# Substitutions in a minibinder against the ATP synthase epsilon chain

The target was the ATP synthase epsilon chain from Cyanophyceae.

Target sequence: MANTFELTLLLPDRVLLSVQATKVGGDAVNGSFVVLPRHIDFVTVLIPGILSVQKDTAEQIYLAIDQGILVKRGASVWISVLQAIQGDNLEQLDQTVEQEFRQLDERQKQTRTALIQLEANFMRGMTNFGKAYRDV

Starting binder: MKVNKYMRELFKIAIEEGLMEDLVKAAAGYPRIMFEFFEAIREEGQEEEMLEVMKEFLENAPEDDPDAKTMKILYEYFLKEYEEDQQ

Here is the predicted structure of the unmutated complex.
Amino acid sequence: MANTFELTLLLPDRVLLSVQATKVGGDAVNGSFVVLPRHIDFVTVLIPGILSVQKDTAEQIYLAIDQGILVKRGASVWISVLQAIQGDNLEQLDQTVEQEFRQLDERQKQTRTALIQLEANFMRGMTNFGKAYRDV
Amino acid sequence: MKVNKYMRELFKIAIEEGLMEDLVKAAAGYPRIMFEFFEAIREEGQEEEMLEVMKEFLENAPEDDPDAKTMKILYEYFLKEYEEDQQ
Repeated sequence: MANTFELTLLLPDRVLLSVQATKVGGDAVNGSFVVLPRHIDFVTVLIPGILSVQKDTAEQIYLAIDQGILVKRGASVWISVLQAIQGDNLEQLDQTVEQEFRQLDERQKQTRTALIQLEANFMRGMTNFGKAYRDV
Repeated sequence: MKVNKYMRELFKIAIEEGLMEDLVKAAAGYPRIMFEFFEAIREEGQEEEMLEVMKEFLENAPEDDPDAKTMKILYEYFLKEYEEDQQ
């Protein structure tokens, strides 16, 4: 118990993975991270990358993840991501991250910023937050 | 847009732990995450607190911070939504 934590990996409407883990690592906005059972509580924003999980059985799980959030509280780690794909082939997971998650993220970031600026200049007092700007 | 109920619950935990400023800073420049965070803040009734944190971020950001531009647009948008909800 002191040497494990409960890791719960969530997609928007369902639990993808719920395991006892000894380590989880990945990429966050402030750099790569590793969480061990005695790591202090913290919250961070995850960026597209590979999430690695070592279970209490010593089994390694790898996932390609999109943007998300990680919360560690005591012996619990919750991770919620916009998309995740579990796999055994790190090369294929790297391709998924690069081709599907990072490419989409950069396009959405550029498009959303530009559209927000146009909307702010054009339609003051109106709100269309929460919708894709290209849904016309 | 799909509602990410689990992500909102995690944001609520972070708010209860007093981590709002840390989360705003961590999500700077990531509009999709900021939209979900603001929805959790709205559900908790803490919009004024988040708007103050976002304003402090903007006041303290270096002039050439690429995330400050995005944050300013989001701040103005969330502020307008908040003011309209008070009417």

All structures and outcomes below were computed predictions, not experimental measurements.

## Variant 1: Lys5Phe, Arg32Phe, Lys69Tyr

In the starting binder, Arg32 on helix 3 formed a salt bridge with target Asp66 and lay against target Leu82. Binder Lys5 grazed target Pro12, while Lys69 had no lasting partner.

With these substitutions in place, the binder was predicted to bind worse, and the start remained the incumbent. No reliable pose emerged. Trading three positive charges for aromatic rings may have suited the surface poorly, but no single substitution could be blamed.

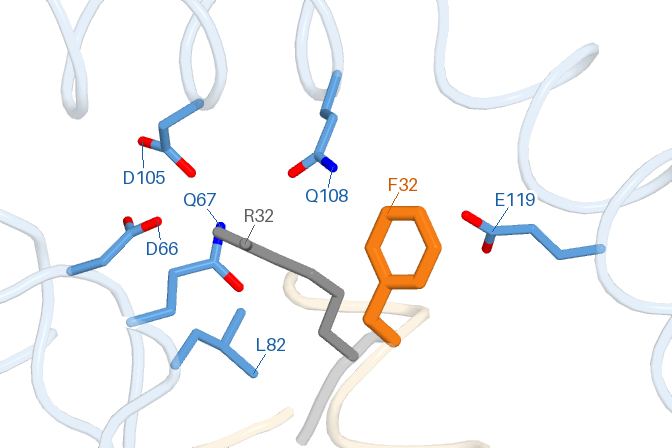
Arg32Phe near target Asp66 and Leu82, with the old side chain gray, the new one orange and target residues blue. Dashes in these pictures mark polar contacts in a single prediction; the discussion ignores those that don't recur across predictions.

## Variant 2: Leu10Val, Arg32Gln, Phe35Val

The binder's Leu10, on helix 1, rested on target strand residues Ile69, Val71, Trp78 and Ser80. Binder Arg32 paired with target Asp66, and Phe35 made no consistent contact.

What followed for predicted binding was little net effect, so the incumbent stayed. The shorter Val10 lost target Ser80 and Gln32 lost the salt bridge, while binder Ile13 and Leu74 picked up target Trp78 and Ile116, respectively. The salt bridge seemed dispensable, or else these gains offset it.

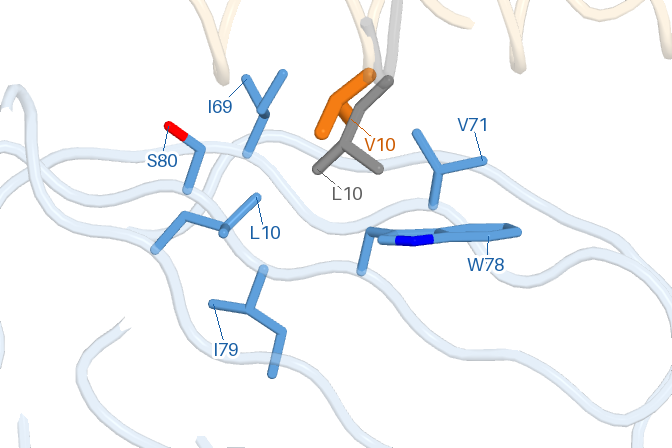
Leu10Val beside target Ile69, Val71, Trp78 and Ser80.

## Variant 3: Met7Lys, Ile13Val

On binder helix 1, Met7 lay against target Ser80, and Ile13 brushed target Val71 and Arg73.

The pair amounted to a downgrade in predicted binding and was dropped. The complex could not be modelled with confidence. Lysine may have been costly because it put a charge close to the target's largely nonpolar strand surface, although it was not tested alone.

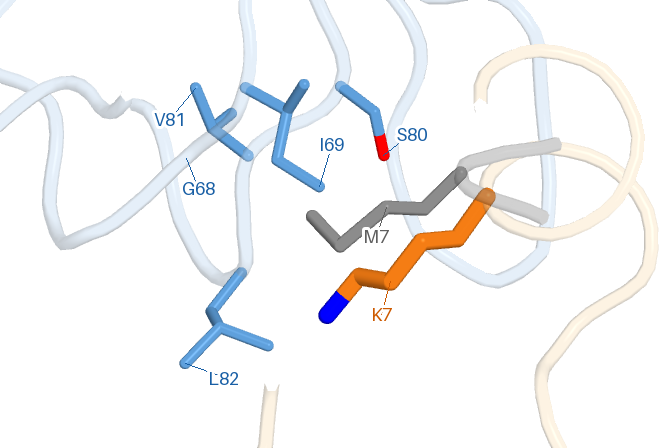
Met7Lys near target Ser80, Val81 and Leu82.

## Variant 4: Asn4Asp, Tyr6Asn, Leu19Tyr

Binder Asn4, in the opening loop, touched target Pro12. Tyr6 on helix 1 met the target's Leu10, and Leu19 on helix 2 met target Val43.

Through these substitutions, predicted affinity rose sharply, and the variant became the incumbent. Asp4 and Asn6 kept the old contacts, and Asn6 added a hydrogen bond to the backbone of target Leu11. Tyr19 covered target Phe42 as well as Val43. A well-placed amide and a broader aromatic surface could both have helped, but their shares were inseparable.

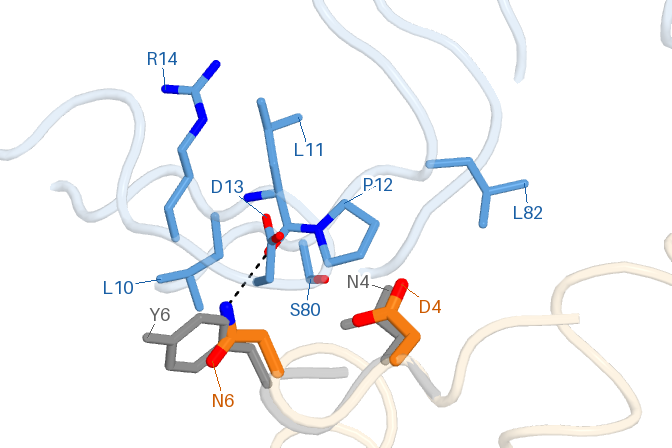
Tyr6Asn and Asn4Asp beside target Leu10, Leu11 and Pro12.

## Variant 5: Leu23Phe, Pro31Asn

Leu23 on binder helix 2 sat against target Val43, whereas Pro31 on helix 3 had no regular partner.

By prediction, this was probably a far worse binder than the incumbent, and it was discarded. No dependable pose was found. Phenylalanine may have crowded the space beside target Val43, though removing proline could also have altered the start of helix 3.

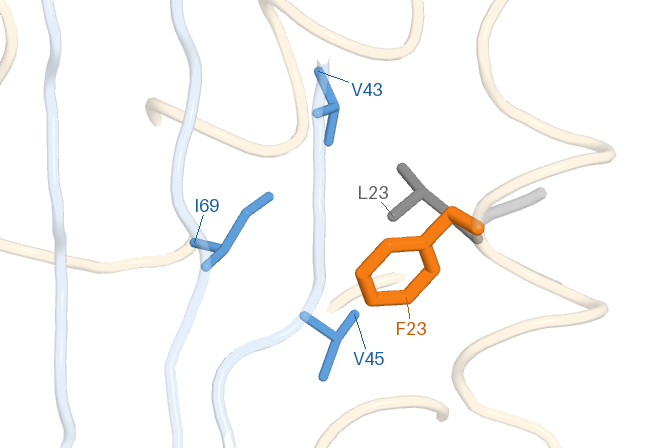
Leu23Phe, overlaid on the earlier pose, near target Val43, Val45 and Ile69.

## Variant 6: Met7Ile, Phe11Leu

In the incumbent, Met7 made a backbone hydrogen bond to target Ser80 and stretched along target Ser80, Val81 and Leu82. Binder Phe11, a helical turn away, covered target Ile69.

The predicted outcome was a large loss of affinity, and neither substitution was kept. The binder had no convincing placement. Both replacements were hydrophobic, which suggested that shape mattered here too: isoleucine branches near the backbone, and leucine lacks phenylalanine's flat face.

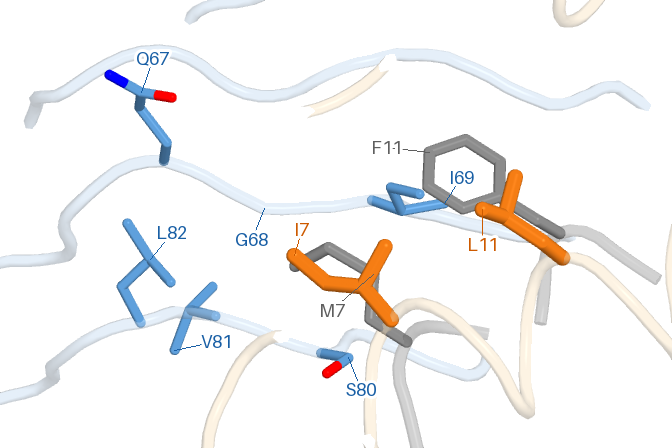
Met7Ile and Phe11Leu near target Ile69, Ser80 and Leu82.

## Variant 7: Met1Gln, Pro31Tyr

Neither Met1, at the binder's amino terminus, nor Pro31, on helix 3, held a persistent contact with the target.

With both substitutions in place, the binder was expected to bind better, and it took over as incumbent. Tyr31 settled on Leu115 and Ile116 of a target helix, while Gln1 only skimmed target Glu119 and Phe122. Covering that hydrophobic patch with a ring seemed the likelier source of the gain, though it was not isolated.

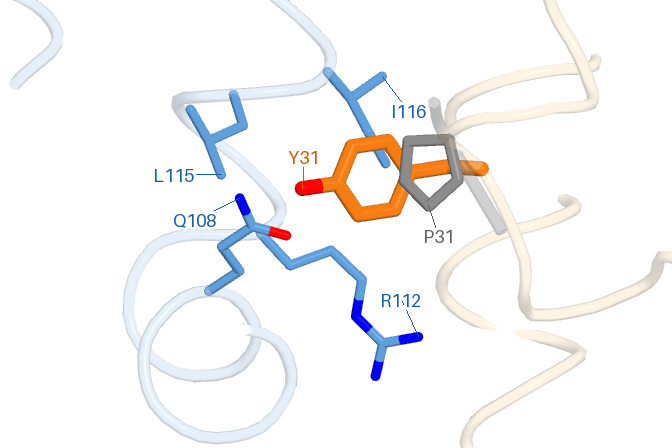
Pro31Tyr beside target Gln108, Arg112, Leu115 and Ile116.

## Variant 8: Phe11Tyr, Tyr19Pro

Binder Phe11 contacted target Ile69, and Tyr19 spanned target Phe42 and Val43.

What followed was severe impairment of predicted binding, so the incumbent stood. No trustworthy pose remained. Proline removed the aromatic ring and may have distorted helix 2, while the added hydroxyl at position 11 may have lacked a partner in nonpolar surroundings.

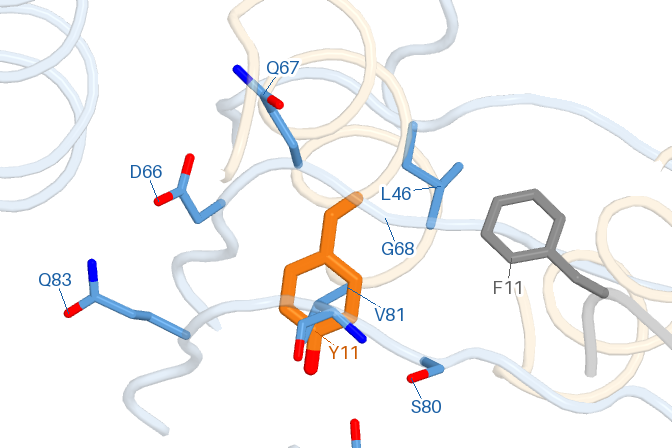
Phe11Tyr, overlaid on the earlier pose, with target Gln67, Gly68 and Ser80.

## Variant 9: Ala26Leu, Glu81Lys

Ala26 on binder helix 2 touched target Val45. Glu81 on helix 5 formed a salt bridge with target Arg124.

The pair was best thought of as roughly neutral for predicted binding, and was not carried forward. The pose shifted: Leu26 met target Val29, and Lys81 only grazed target Phe129. Binder Arg32 gained target Leu104 and Gln108, and Ile33 gained a backbone hydrogen bond to target Gln67. Binder Phe35 and Ile73 lost target Glu119 and Thr113, respectively. Gains and losses apparently balanced.

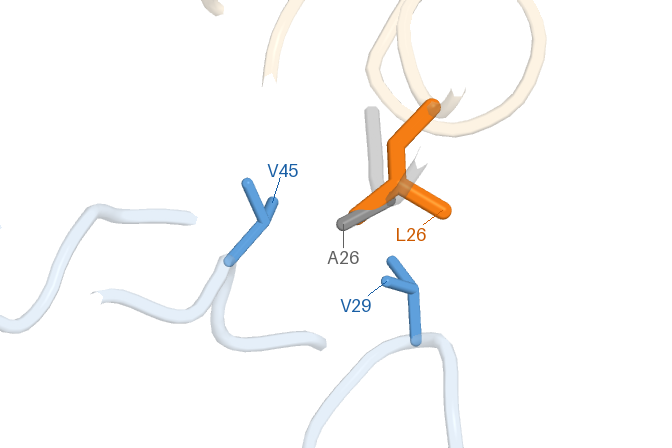
Ala26Leu with target Val29 and Val45.

## Variant 10: Leu10Met, Phe11Tyr, Glu84Gly

Binder Leu10 nestled among target Ile69, Trp78, Ile79 and Ser80, with Phe11 also on target Ile69. Glu84 on helix 5 paired with target Arg124.

Through these substitutions, modelled affinity fell steeply, and the variant was set aside. Its position on the target was uncertain. Phe11Tyr had now appeared in two large losses, casting suspicion on the hydroxyl, but glycine also removed a charge and could have loosened helix 5.

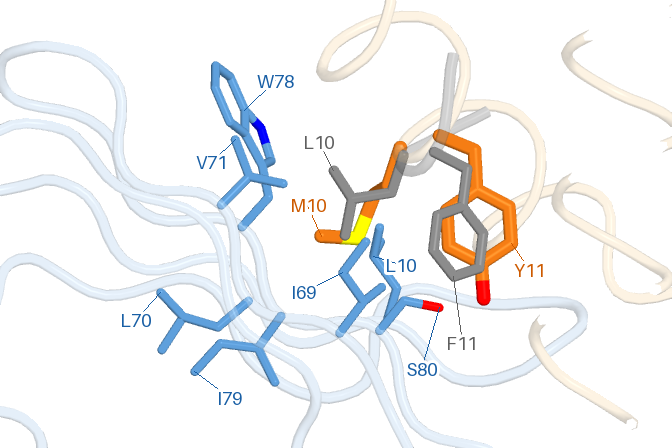
Leu10Met and Phe11Tyr near target Ile69, Trp78 and Ser80.

## Variant 11: Ile13Lys, Tyr19Leu

Binder Ile13 lay at the fringe of target Val71 and Arg73, while Tyr19 covered target Phe42 and Val43.

The calculation pointed to a much poorer binder, with no credible pose, and the incumbent remained. Leucine at position 19 had supported a pose in the starting design, so that reversion seemed an incomplete explanation. Repulsion between Lys13 and target Arg73 may have contributed.

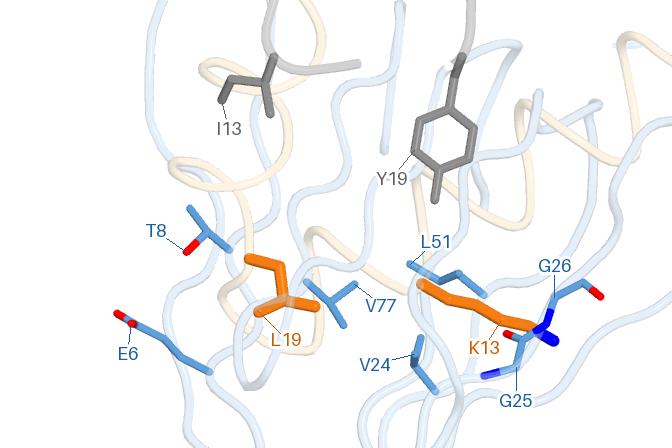
Tyr19Leu and Ile13Lys, overlaid on the earlier pose, with target Val24, Leu51 and Val77.

## Variant 12: Glu17Asp, Tyr19Lys, Glu81Lys

Binder Glu17, on helix 1, and Glu81 formed salt bridges with target Arg73 and Arg124, respectively. Tyr19 rested on target Phe42 and Val43.

The predicted outcome was a major loss of affinity, and nothing was retained. In a shifted pose, Asp17 kept its bridge and binder Glu16 joined it, but Lys19 lost target Phe42 and Lys81 had no stable partner. Binder Ile73 and Tyr77 also left target Thr113 and Ala120. Since Glu81Lys had been tolerated in variant 9, losing the ring at position 19 was a plausible cause.

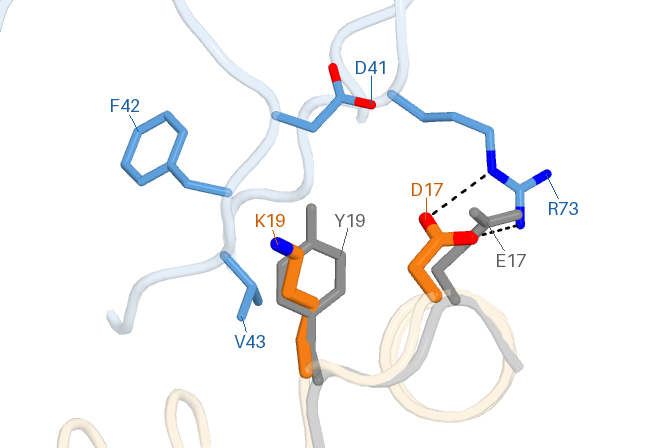
Tyr19Lys and Glu17Asp beside target Phe42, Val43 and Arg73.

## Variant 13: Met7Tyr, Tyr30Phe, Tyr31Pro

Binder Met7 ran along target Ser80 to Leu82. The binder's loop residue Tyr30 touched target Val29, Ile47 and Gln67, and Tyr31 covered target Leu115 and Ile116.

With these in place, the binder was predicted to bind far worse, and it was dropped. No pose was well supported. Earlier designs had docked with Pro31, so bulk at position 7 or the missing hydroxyl at position 30 probably added to the cost.

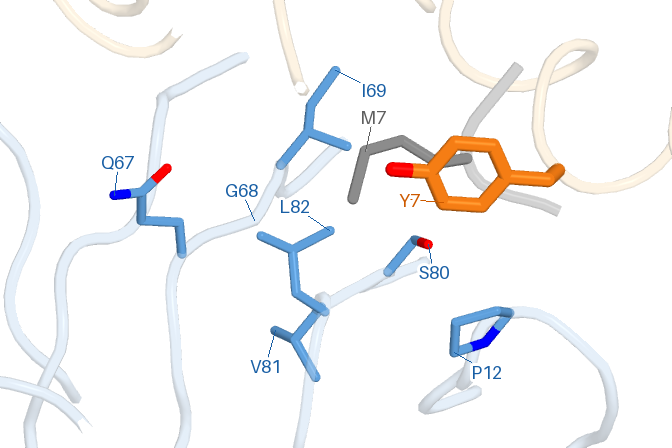
Met7Tyr, overlaid on the earlier pose, near target Ser80, Val81 and Leu82.

## Variant 14: Met7Phe, Ile13Ala, Ala26Ile

Binder Met7 lay on the target strand around Ser80, Ile13 lightly touched target Val71 and Arg73, and Ala26 faced target Val45.

The consequence for computed binding was heavy impairment, leaving the incumbent in place. The binder could not be positioned reliably. Every replacement of Met7 had accompanied a loss, suggesting a need for its slender, flexible chain, although each came with other substitutions.

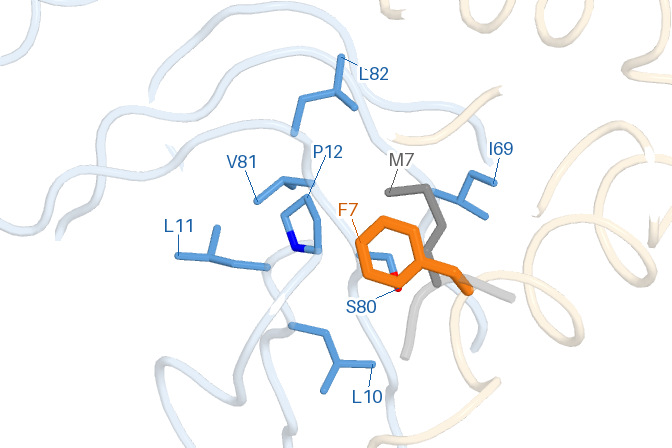
Met7Phe near target Pro12, Ile69, Ser80 and Leu82.

## Variant 15: Gln1Glu, Leu23Glu

Binder Gln1 made glancing contact with target Glu119 and Phe122, and Leu23 leaned on target Val43.

This pair was a large downgrade to expected binding and was not adopted. No clear pose resulted. Glu23 would probably have buried a charge against a hydrophobic strand, and Glu1 might have been repelled by target Glu119.

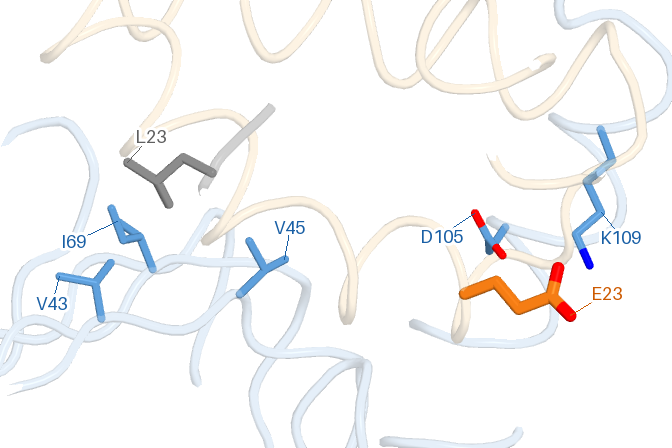
Leu23Glu, overlaid on the earlier pose, near target Val43, Val45 and Ile69.

## Variant 16: Tyr19Met, Ala27Tyr

On binder helix 2, Tyr19 contacted target Phe42 and Val43, while Ala27 just reached target Val45.

Through these substitutions, predicted affinity dropped markedly, and the incumbent was kept. The modelling gave no settled arrangement. Methionine may have been a poor stand-in for an aromatic ring, or Tyr27 may have been too large for the space alanine occupied.

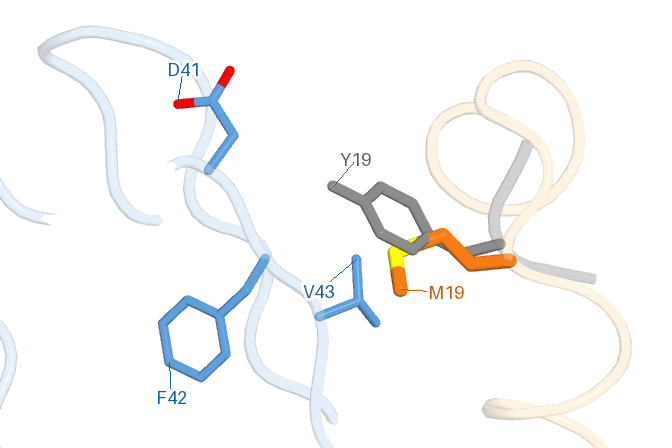
Tyr19Met, overlaid on the earlier pose, with target Asp41, Phe42 and Val43.

## Variant 17: Glu17Ile, Glu84Thr

Both binder glutamates formed salt bridges, Glu17 with target Arg73 and Glu84 with target Arg124.

For modelled binding this was probably a neutral change, and the incumbent stayed. Ile17 lay against target Val43 and Arg73, while Thr84 made no lasting contact. Binder Glu16 took over the bridge to target Arg73, and Arg32 reached target Gln108. Neither original bridge appeared essential when other contacts could compensate.

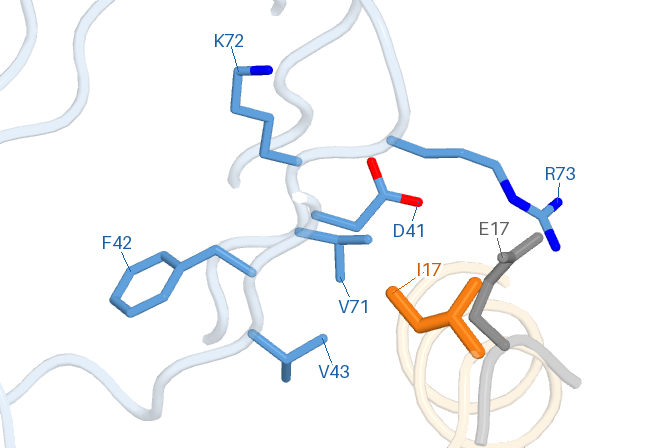
Glu17Ile beside target Val43 and Arg73.

## Variant 18: Tyr77Ala, Lys80Leu

On binder helix 5, Tyr77 touched target Ala120 and Arg124 and hydrogen-bonded to the backbone of that alanine. Binder Lys80 had no regular partner.

The predicted outcome was a gain of affinity, making this variant the incumbent. Ala77 scarcely reached target Ala120, but Leu80 lay along target Arg124. Binder Gln1, Arg32 and Phe38 gained contacts with target Phe122, Gln108 and Met123, respectively. Removing the ring may have let the helices settle closer, and leucine may have suited the arginine's aliphatic stem better than a like-charged lysine.

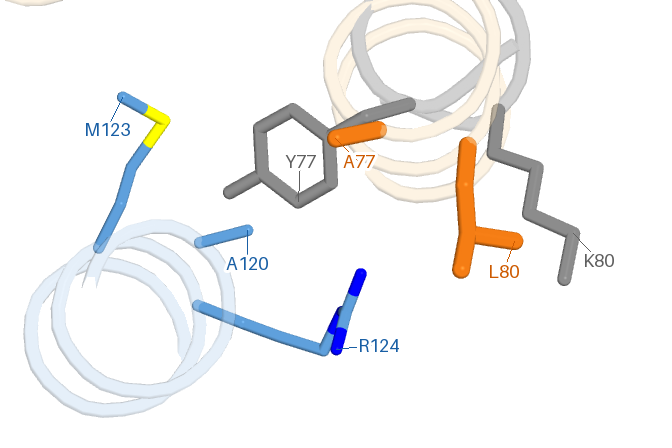
Tyr77Ala and Lys80Leu beside target Ala120, Met123 and Arg124.

## Variant 19: Ala26Gln, Leu58Ile, Asp64Glu

Binder Ala26 sat against target Val45. Leu58 on helix 4 and Asp64 in a binder loop did not consistently touch the target.

With these in place, the binder was predicted to bind much more weakly, and the variant was rejected. No secure pose was obtained. Leucine had been tolerated at position 26, so glutamine's polarity may have mattered more than its size, though the other substitutions could have disturbed the fold.

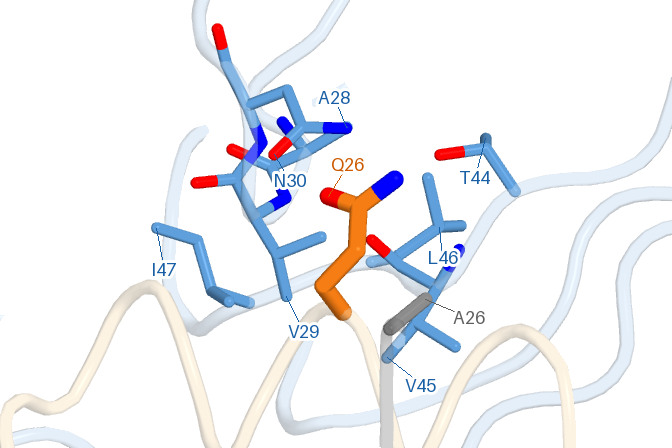
Ala26Gln, overlaid on the earlier pose, near target Val29, Val45 and Ile47.

## The final design

The best design was variant 18, which carried Met1Gln, Asn4Asp, Tyr6Asn, Leu19Tyr, Pro31Tyr, Tyr77Ala and Lys80Leu. It was predicted to bind far better than the start, with a confidently modelled interface.

Final sequence: QKVDKNMRELFKIAIEEGYMEDLVKAAAGYYRIMFEFFEAIREEGQEEEMLEVMKEFLENAPEDDPDAKTMKILYEAFLLEYEEDQQ

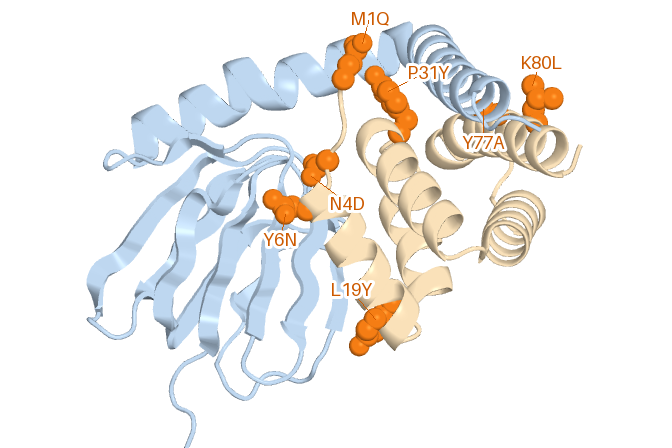
The final complex, with the target pale blue, the binder pale orange and side chains that differ from the start as orange spheres.

## What the predictions favored

On the target's strands, the predictions favored closely fitted hydrophobic side chains: flexible Met7 along target Ser80 to Leu82, Leu10 and Phe11 over target Ile69, aromatic Tyr19 across target Phe42 and Val43, and aliphatic Leu23 and Ala26 at target Val43 and Val45. At the edge, binder Asn6 supplied a hydrogen bond to the target backbone.

On the target's helix, they favored an aromatic at binder position 31 against target Leu115 and Ile116, and a small residue at 77 together with leucine at 80 near target Arg124. Binder Phe35 and Phe38 added nonpolar cover over target Met123. The salt bridges from binder positions 17, 32, 81 and 84 appeared more negotiable, since each was lost in a roughly neutral variant.

Because substitutions always came in groups, the cautions remained inferences. The predictions argued against replacing Met7, Phe11 or Tyr19, adding bulky rings at binder positions 23 or 27, and placing charged or polar side chains against the target's hydrophobic strand surface.